Mutations in a minibinder against an ABM domain-containing protein

The target is an ABM domain-containing protein from Sphingomonadaceae.

Target sequence: MLLEIAEIEVRPGAEDEFARAMRETGVPHLAACEGVVSARFGRGVENPSKFTFNVVWTSMEAHQAVRDLEDFGKFRAAFGDLTIGGAMSHYEMDEALAGPSA

Starting binder sequence: QSLKELLESLPKEELEKAVEEAASFFPNGDEIAEKGKELIGDPDKFEEAAEELGENYDADNPELFDEFFFLGSFKQKLAERLQ

Backbone model:
Amino acid sequence: MLLEIAEIEVRPGAEDEFARAMRETGVPHLAACEGVVSARFGRGVENPSKFTFNVVWTSMEAHQAVRDLEDFGKFRAAFGDLTIGGAMSHYEMDEALAGPSA
Amino acid sequence: QSLKELLESLPKEELEKAVEEAASFFPNGDEIAEKGKELIGDPDKFEEAAEELGENYDADNPELFDEFFFLGSFKQKLAERLQ
């Protein structure tokens, strides 16, 4: 399974608007894309203007095919003009081990 | 540190590797990498192109969305190489 970690920076002052847009529209559509195993969205603790998406894909092929999916288009559109930076990286993931608090 | 300063701080071979690495996960990665390799030879032009991308960015446009993430990933890889 392929983990994608995206880091997003938003305009200072746009953080709550971005978080709302992602929680209400962006992330639900991202998670609905074929090939997505799971999608998580988080806000930066040290820097509240930074956000992360952690997306587990079934394969690299599924990840590359996503741009033709209607749900991915709606995810992209939810970004609006709020973002000022973005980067991503990818990892091959072993199976998760559950901790005692799971 | 500006994009121009990052580009001028590394050998061409390291810049090319960073371009290919940052482009590798996009479906049009070969095209992105070819364009990036041309731009690393002209830091002023690369910085101008990055500013135009930021000014004309439209998240609804799939190509601009991908270029936005490529640029950020590329800058991150350059910064890592300078550490």

All structures and effects on binding here are computed predictions, presumably reasonable but never measured.

1. The starting binder is the first template. Its helical residue Phe65 rests against target Arg76 and Phe79. Is the F65D candidate predicted to be the better binder?

Result: No, it is predicted to be far worse. It has no reliable bound arrangement, probably because a short, charged aspartate cannot replace the ring's nonpolar packing.

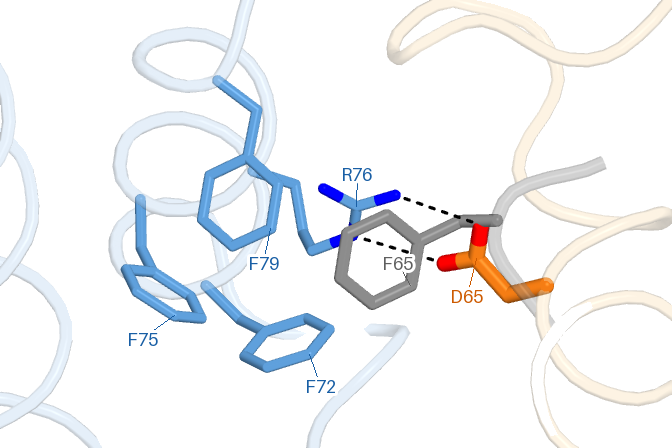
F65D, with the old side chain in gray, the new one in orange, and target Phe72, Phe75, Arg76 and Phe79 in blue. Throughout, dashed lines are the polar contacts of just the one model drawn; the text goes by what most predictions agree on, which may be fewer bonds.

2. Phe25, in a binder loop, lies against target Met60 and His90. Could F25R strengthen binding?

Result: No, predicted binding stays level, and the template is unchanged. Arg25 keeps both contacts, and its backbone hydrogen-bonds to target Gln64. Arginine's long hydrocarbon stem may stand in for the ring.

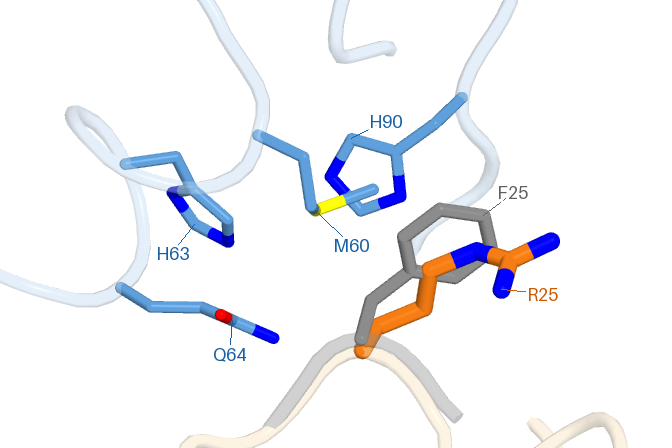
F25R beside target Met60, His63, Gln64 and His90.

3. F65E puts glutamate in place of the binder ring that meets target Arg76 and Phe79. True or false: this changes predicted binding very little.

Result: False; modelled binding deteriorates sharply, and no convincing complex emerges. Glutamate reaches farther than aspartate and might have paired with target Arg76, but the site seems to need a nonpolar surface.

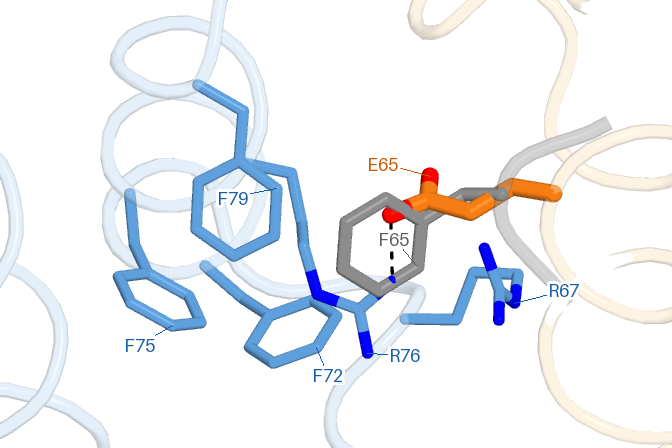
F65E with target Arg67, Phe72, Phe75, Arg76 and Phe79.

4. Phe68, on the same binder helix as Phe65, covers target Thr83, Ile84, Gly85 and Gly86. After F68Q, does the binder hold the target more or less tightly?

Result: Much less tightly, the prediction suggests. The candidate cannot be placed on the target with confidence. Glycines leave the strand's backbone accessible to a flat ring, and flexible, polar glutamine is probably a poor cover for it.

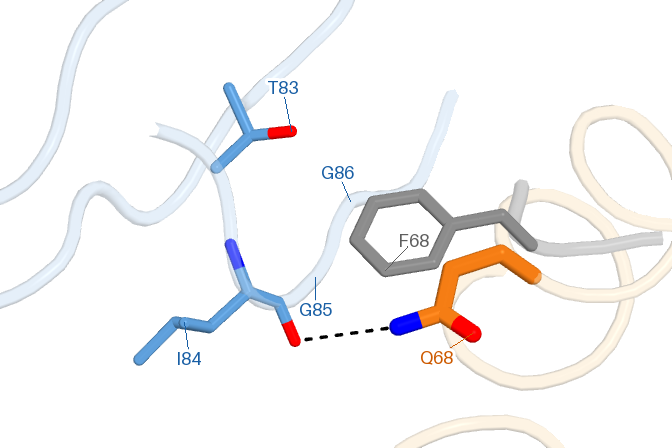
F68Q and the target stretch from Thr83 to Gly86.

5. Binder loop residue Ala59 touches target Phe79. Is A59G, which removes its methyl group, predicted to give a better binder?

Result: No, the two are predicted to be comparable, so the template stays. Gly59 gives up that contact but forms a backbone-to-backbone hydrogen bond with target Gly80, while binder Phe65 reaches target Phe72. The gains may offset the loss.

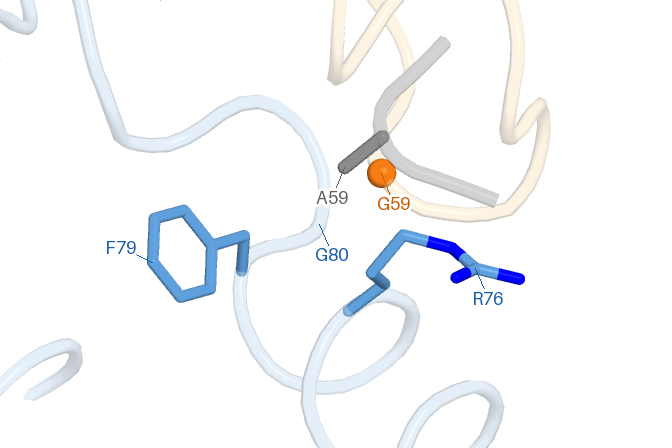
A59G near target Arg76, Phe79 and Gly80.

6. Asp60, in the same binder loop, only grazes target Gly73, Arg76 and Ala77. Could D60N boost affinity?

Result: No, affinity is expected to stay level, and the mutation is not kept. Asn60 just brushes target Ala77, and binder Phe68 loses contact with target Gly86. The charge at this peripheral position seems to matter little.

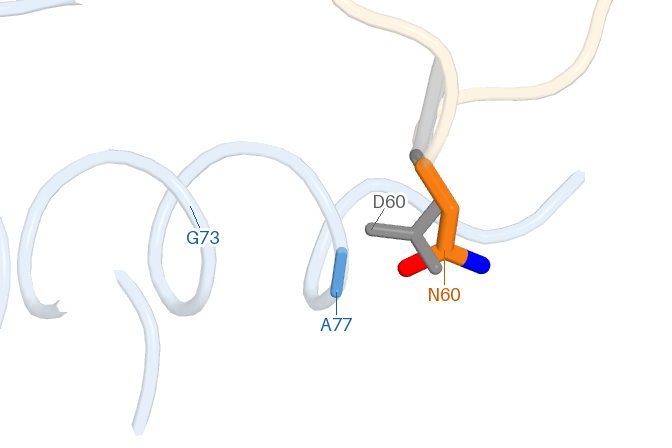
D60N with target Gly73 and Ala77.

7. F65W enlarges the binder ring that sits against target Arg76 and Phe79. True or false: predicted binding hardly changes.

Result: False; predicted binding improves, and this candidate becomes the template. Trp65 keeps both contacts and adds target Phe75. Binder Ser24 gains a backbone hydrogen bond to target Gln64 and binder Asp60 meets target Ala77, though binder Phe68 leaves target Gly86. Unlike the two acids, the broad indole probably fills this aromatic patch well.

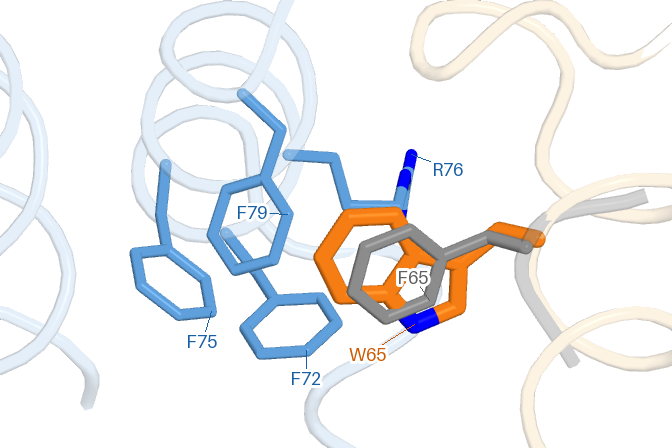
F65W with target Phe72, Phe75, Arg76 and Phe79.

8. Binder Phe68 now lies over target Ile84 and Gly85. After F68W, is binding tighter or looser?

Result: Apparently neither; computed binding is about the same, and the template keeps Phe68. Trp68 additionally touches target Ile8, Thr83 and Gly86. Binder Phe25 and Ala59 also gain contacts, while binder Ser24 loses its hydrogen bond. Given the glutamine result, an aromatic ring seems important here, but the contacts do not explain why wider coverage brings no gain.

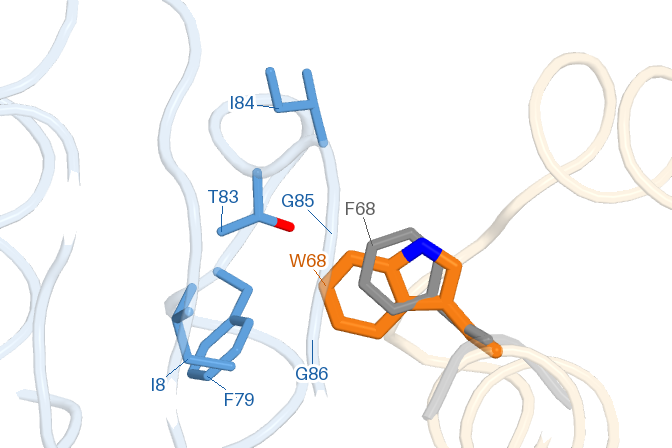
F68W with target Ile8, Phe79 and Thr83 through Gly86.

9. Asp66, on the binder helix, forms a salt bridge with target Arg67. Is the D66L candidate predicted to bind better?

Result: No, it is predicted to bind far worse. Leu66 makes no lasting contact with the target. Binder Trp65 picks up target Phe72 and Met88, while binder Asp60 loses target Ala77. The likely cost is the salt bridge, which uncharged leucine cannot form.

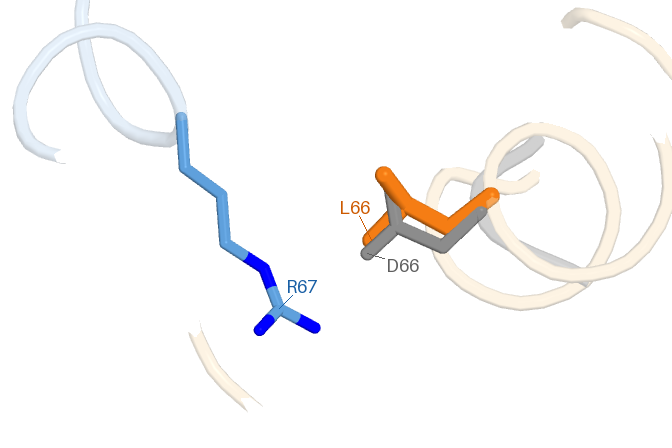
D66L and target Arg67.

10. In the current template, loop residue Ala59 only skims target Arg76, Ala77, Phe79 and Gly80. Could A59F strengthen binding?

Result: Yes, it is predicted to, and it joins F65W in the template. Phe59 presses against target Arg76 and Phe79, and its backbone hydrogen-bonds to that arginine. Binder Tyr57 now touches target Asp81 and hydrogen-bonds to the target backbone at Asp81 and Thr83, while binder Asp60 leaves target Ala77. The ring probably fills space that alanine and glycine leave empty, and may help seat the loop.

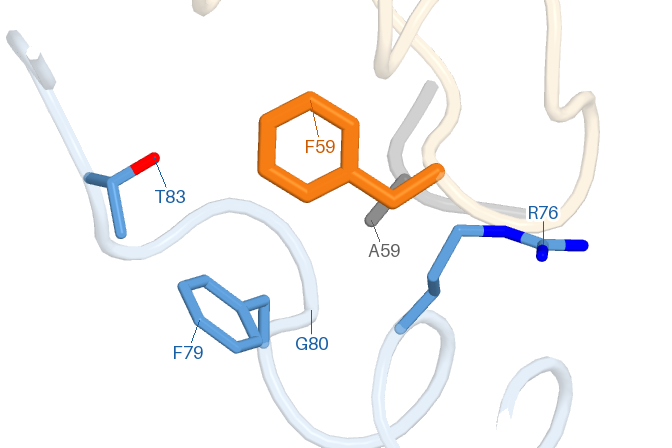
A59F beside target Arg76, Phe79, Gly80 and Thr83.

11. Phe69, on the binder helix, nestles against target Ile8, Gly86, Ala87 and Met88. True or false: F69Y, which adds a hydroxyl, has little effect on predicted binding.

Result: False; predicted binding falls steeply. Tyr69 touches the same residues. Binder Trp65 loses target Met88, while binder Phe68 and Gly72 gain interactions with target Gly86. These shifts do not readily explain the drop; the hydroxyl may be buried without room or a polar partner.

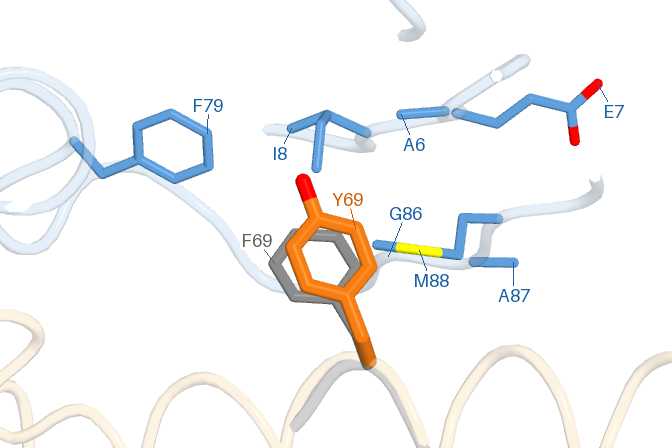
F69Y with nearby target residues, including Ile8, Phe79, Gly86, Ala87 and Met88.

12. With Phe59 in the template, binder Asp66 still pairs with target Arg67. After D66L in this setting, is the target held more or less tightly?

Result: Far less tightly, according to the prediction, and this time no dependable binding position is found. A large loss on both templates supports the inference that the charge pair matters.

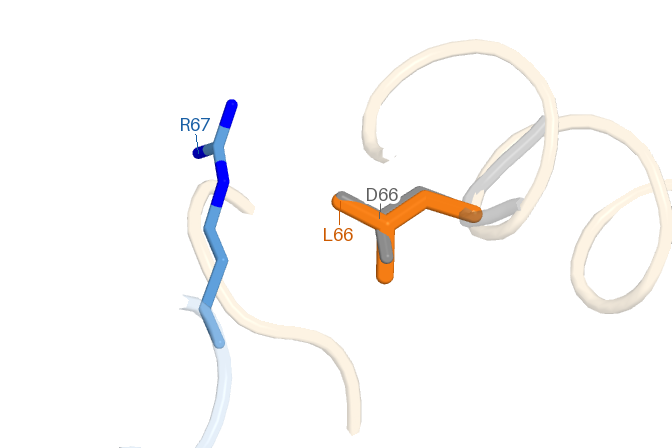
D66L shown with target Arg67.

13. Binder loop residue Asp60 now hydrogen-bonds through its backbone to target Arg76. Is D60W predicted to make the better binder?

Result: No, a far worse one is predicted. Trp60 keeps that bond and contacts target Gly73, Lys74 and Ala77. However, binder Tyr57 loses its hydrogen bond to target Asp81, binder Trp65 loses target Met88, and binder Phe68 trades target Thr83 for Gly86. Since asparagine is tolerated, bulk that disturbs neighboring contacts is a likelier cause than lost charge.

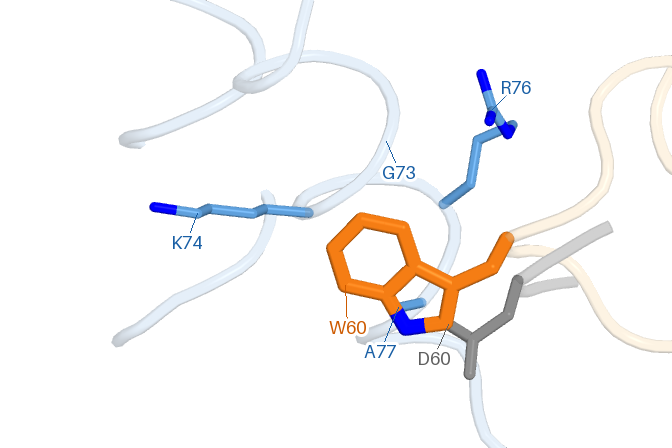
D60W near target Gly73, Lys74, Arg76 and Ala77.

14. Ser73, on the binder helix, touches target Ala87 and hydrogen-bonds to the backbone of target Met88. Could S73L raise affinity?

Result: No, it is expected to reduce affinity greatly, and the binder's placement becomes uncertain. Leucine has no hydroxyl to make that bond and is probably too large to sit so close to the target strand.

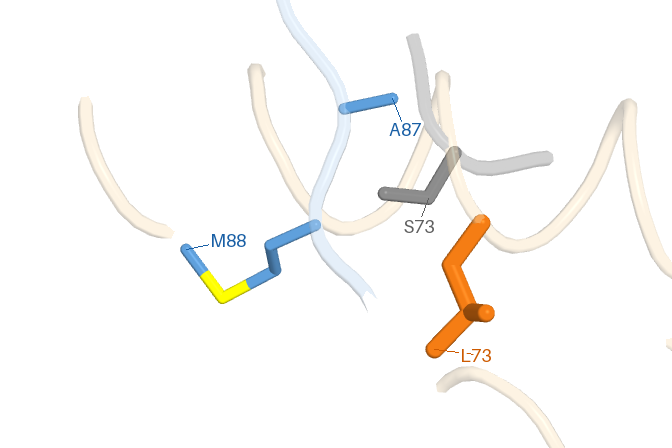
S73L with target Ala87 and Met88.

15. Lys77, one turn farther along the binder helix, has no consistent contact with the target. True or false: K77R leaves predicted binding nearly unchanged.

Result: False; modelled binding improves, and K77R enters the template. Arg77 hydrogen-bonds to target Ser89 and to the backbone of target Met88. Binder Gln76 switches its hydrogen bond from target Glu7 to Ser89 and also touches target Ala87. The charge is unchanged, so the gain probably reflects arginine's reach and its several hydrogen-bond donors.

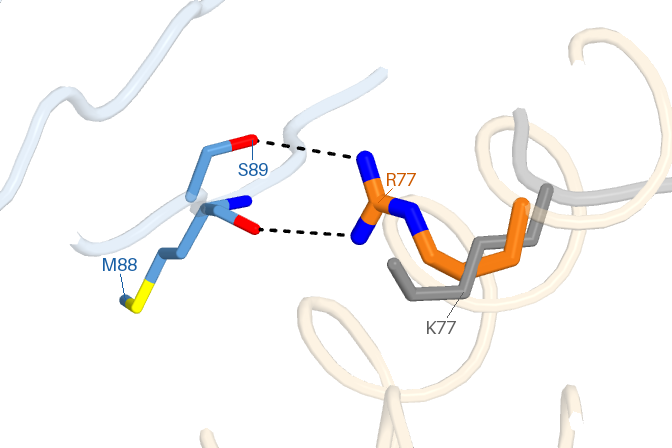
K77R beside target Met88 and Ser89.

16. Binder Phe25 still rests on target Met60 and His90. After F25E, is binding stronger or weaker?

Result: Much weaker in the prediction, so the template stands. Glu25 keeps target His90 and makes a backbone hydrogen bond to target Gln64, but loses target Met60. Binder Pro62 and Gln76 also lose packing against target Arg67 and Ala87, respectively. Phenylalanine and arginine both reach the methionine, which suggests that glutamate is too short or that its negative charge is unwelcome.

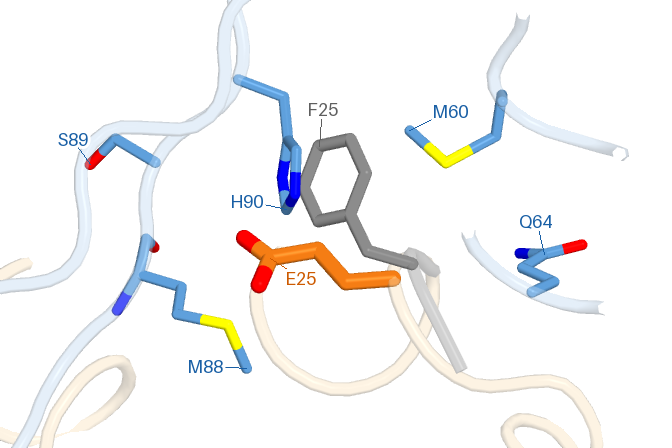
F25E with target Met60, Gln64, Met88, Ser89 and His90.

The best design overall is candidate 15, which carries A59F, F65W and K77R. It is predicted to bind far better than the starting binder, with a confidently modelled interface.

Final binder sequence: QSLKELLESLPKEELEKAVEEAASFFPNGDEIAEKGKELIGDPDKFEEAAEELGENYDFDNPELWDEFFFLGSFKQRLAERLQ

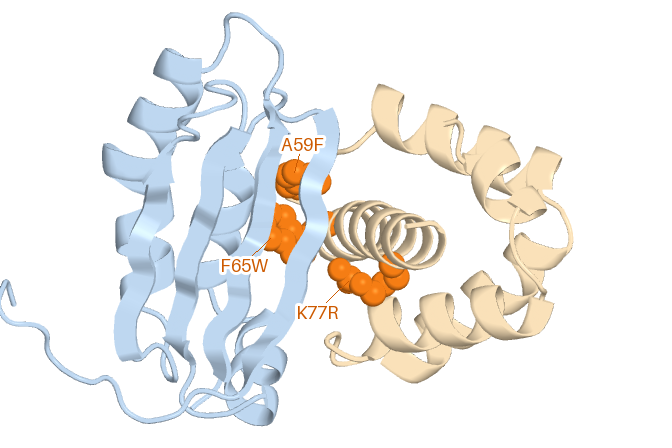
The whole final complex, with the target in pale blue, the binder in pale orange, and side chains that differ from the start as orange spheres.

Against this target, the predictions favor an aromatic core on the binder. Trp65 covers target Phe72, Phe75, Arg76, Phe79 and Met88, and binder Phe59 adds packing from the adjoining loop. Along the target strand, binder position 68 accepts phenylalanine or tryptophan, while position 69 favors phenylalanine over tyrosine. Binder position 25 appears to need a side chain that reaches both Met60 and His90 of the target, as phenylalanine and arginine do.

Around that core, the predictions favor specific polar partners on the binder: Asp66 for target Arg67, a small Ser73 for the backbone of target Met88, and Arg77 for that backbone and target Ser89. They argue against acids at binder positions 25 and 65, glutamine at 68, an added hydroxyl at 69, leucine at 66 or 73, and tryptophan at 60. Extra bulk appears useful where it fills the patch around target Phe79, but added contacts elsewhere do not by themselves mean better predicted binding.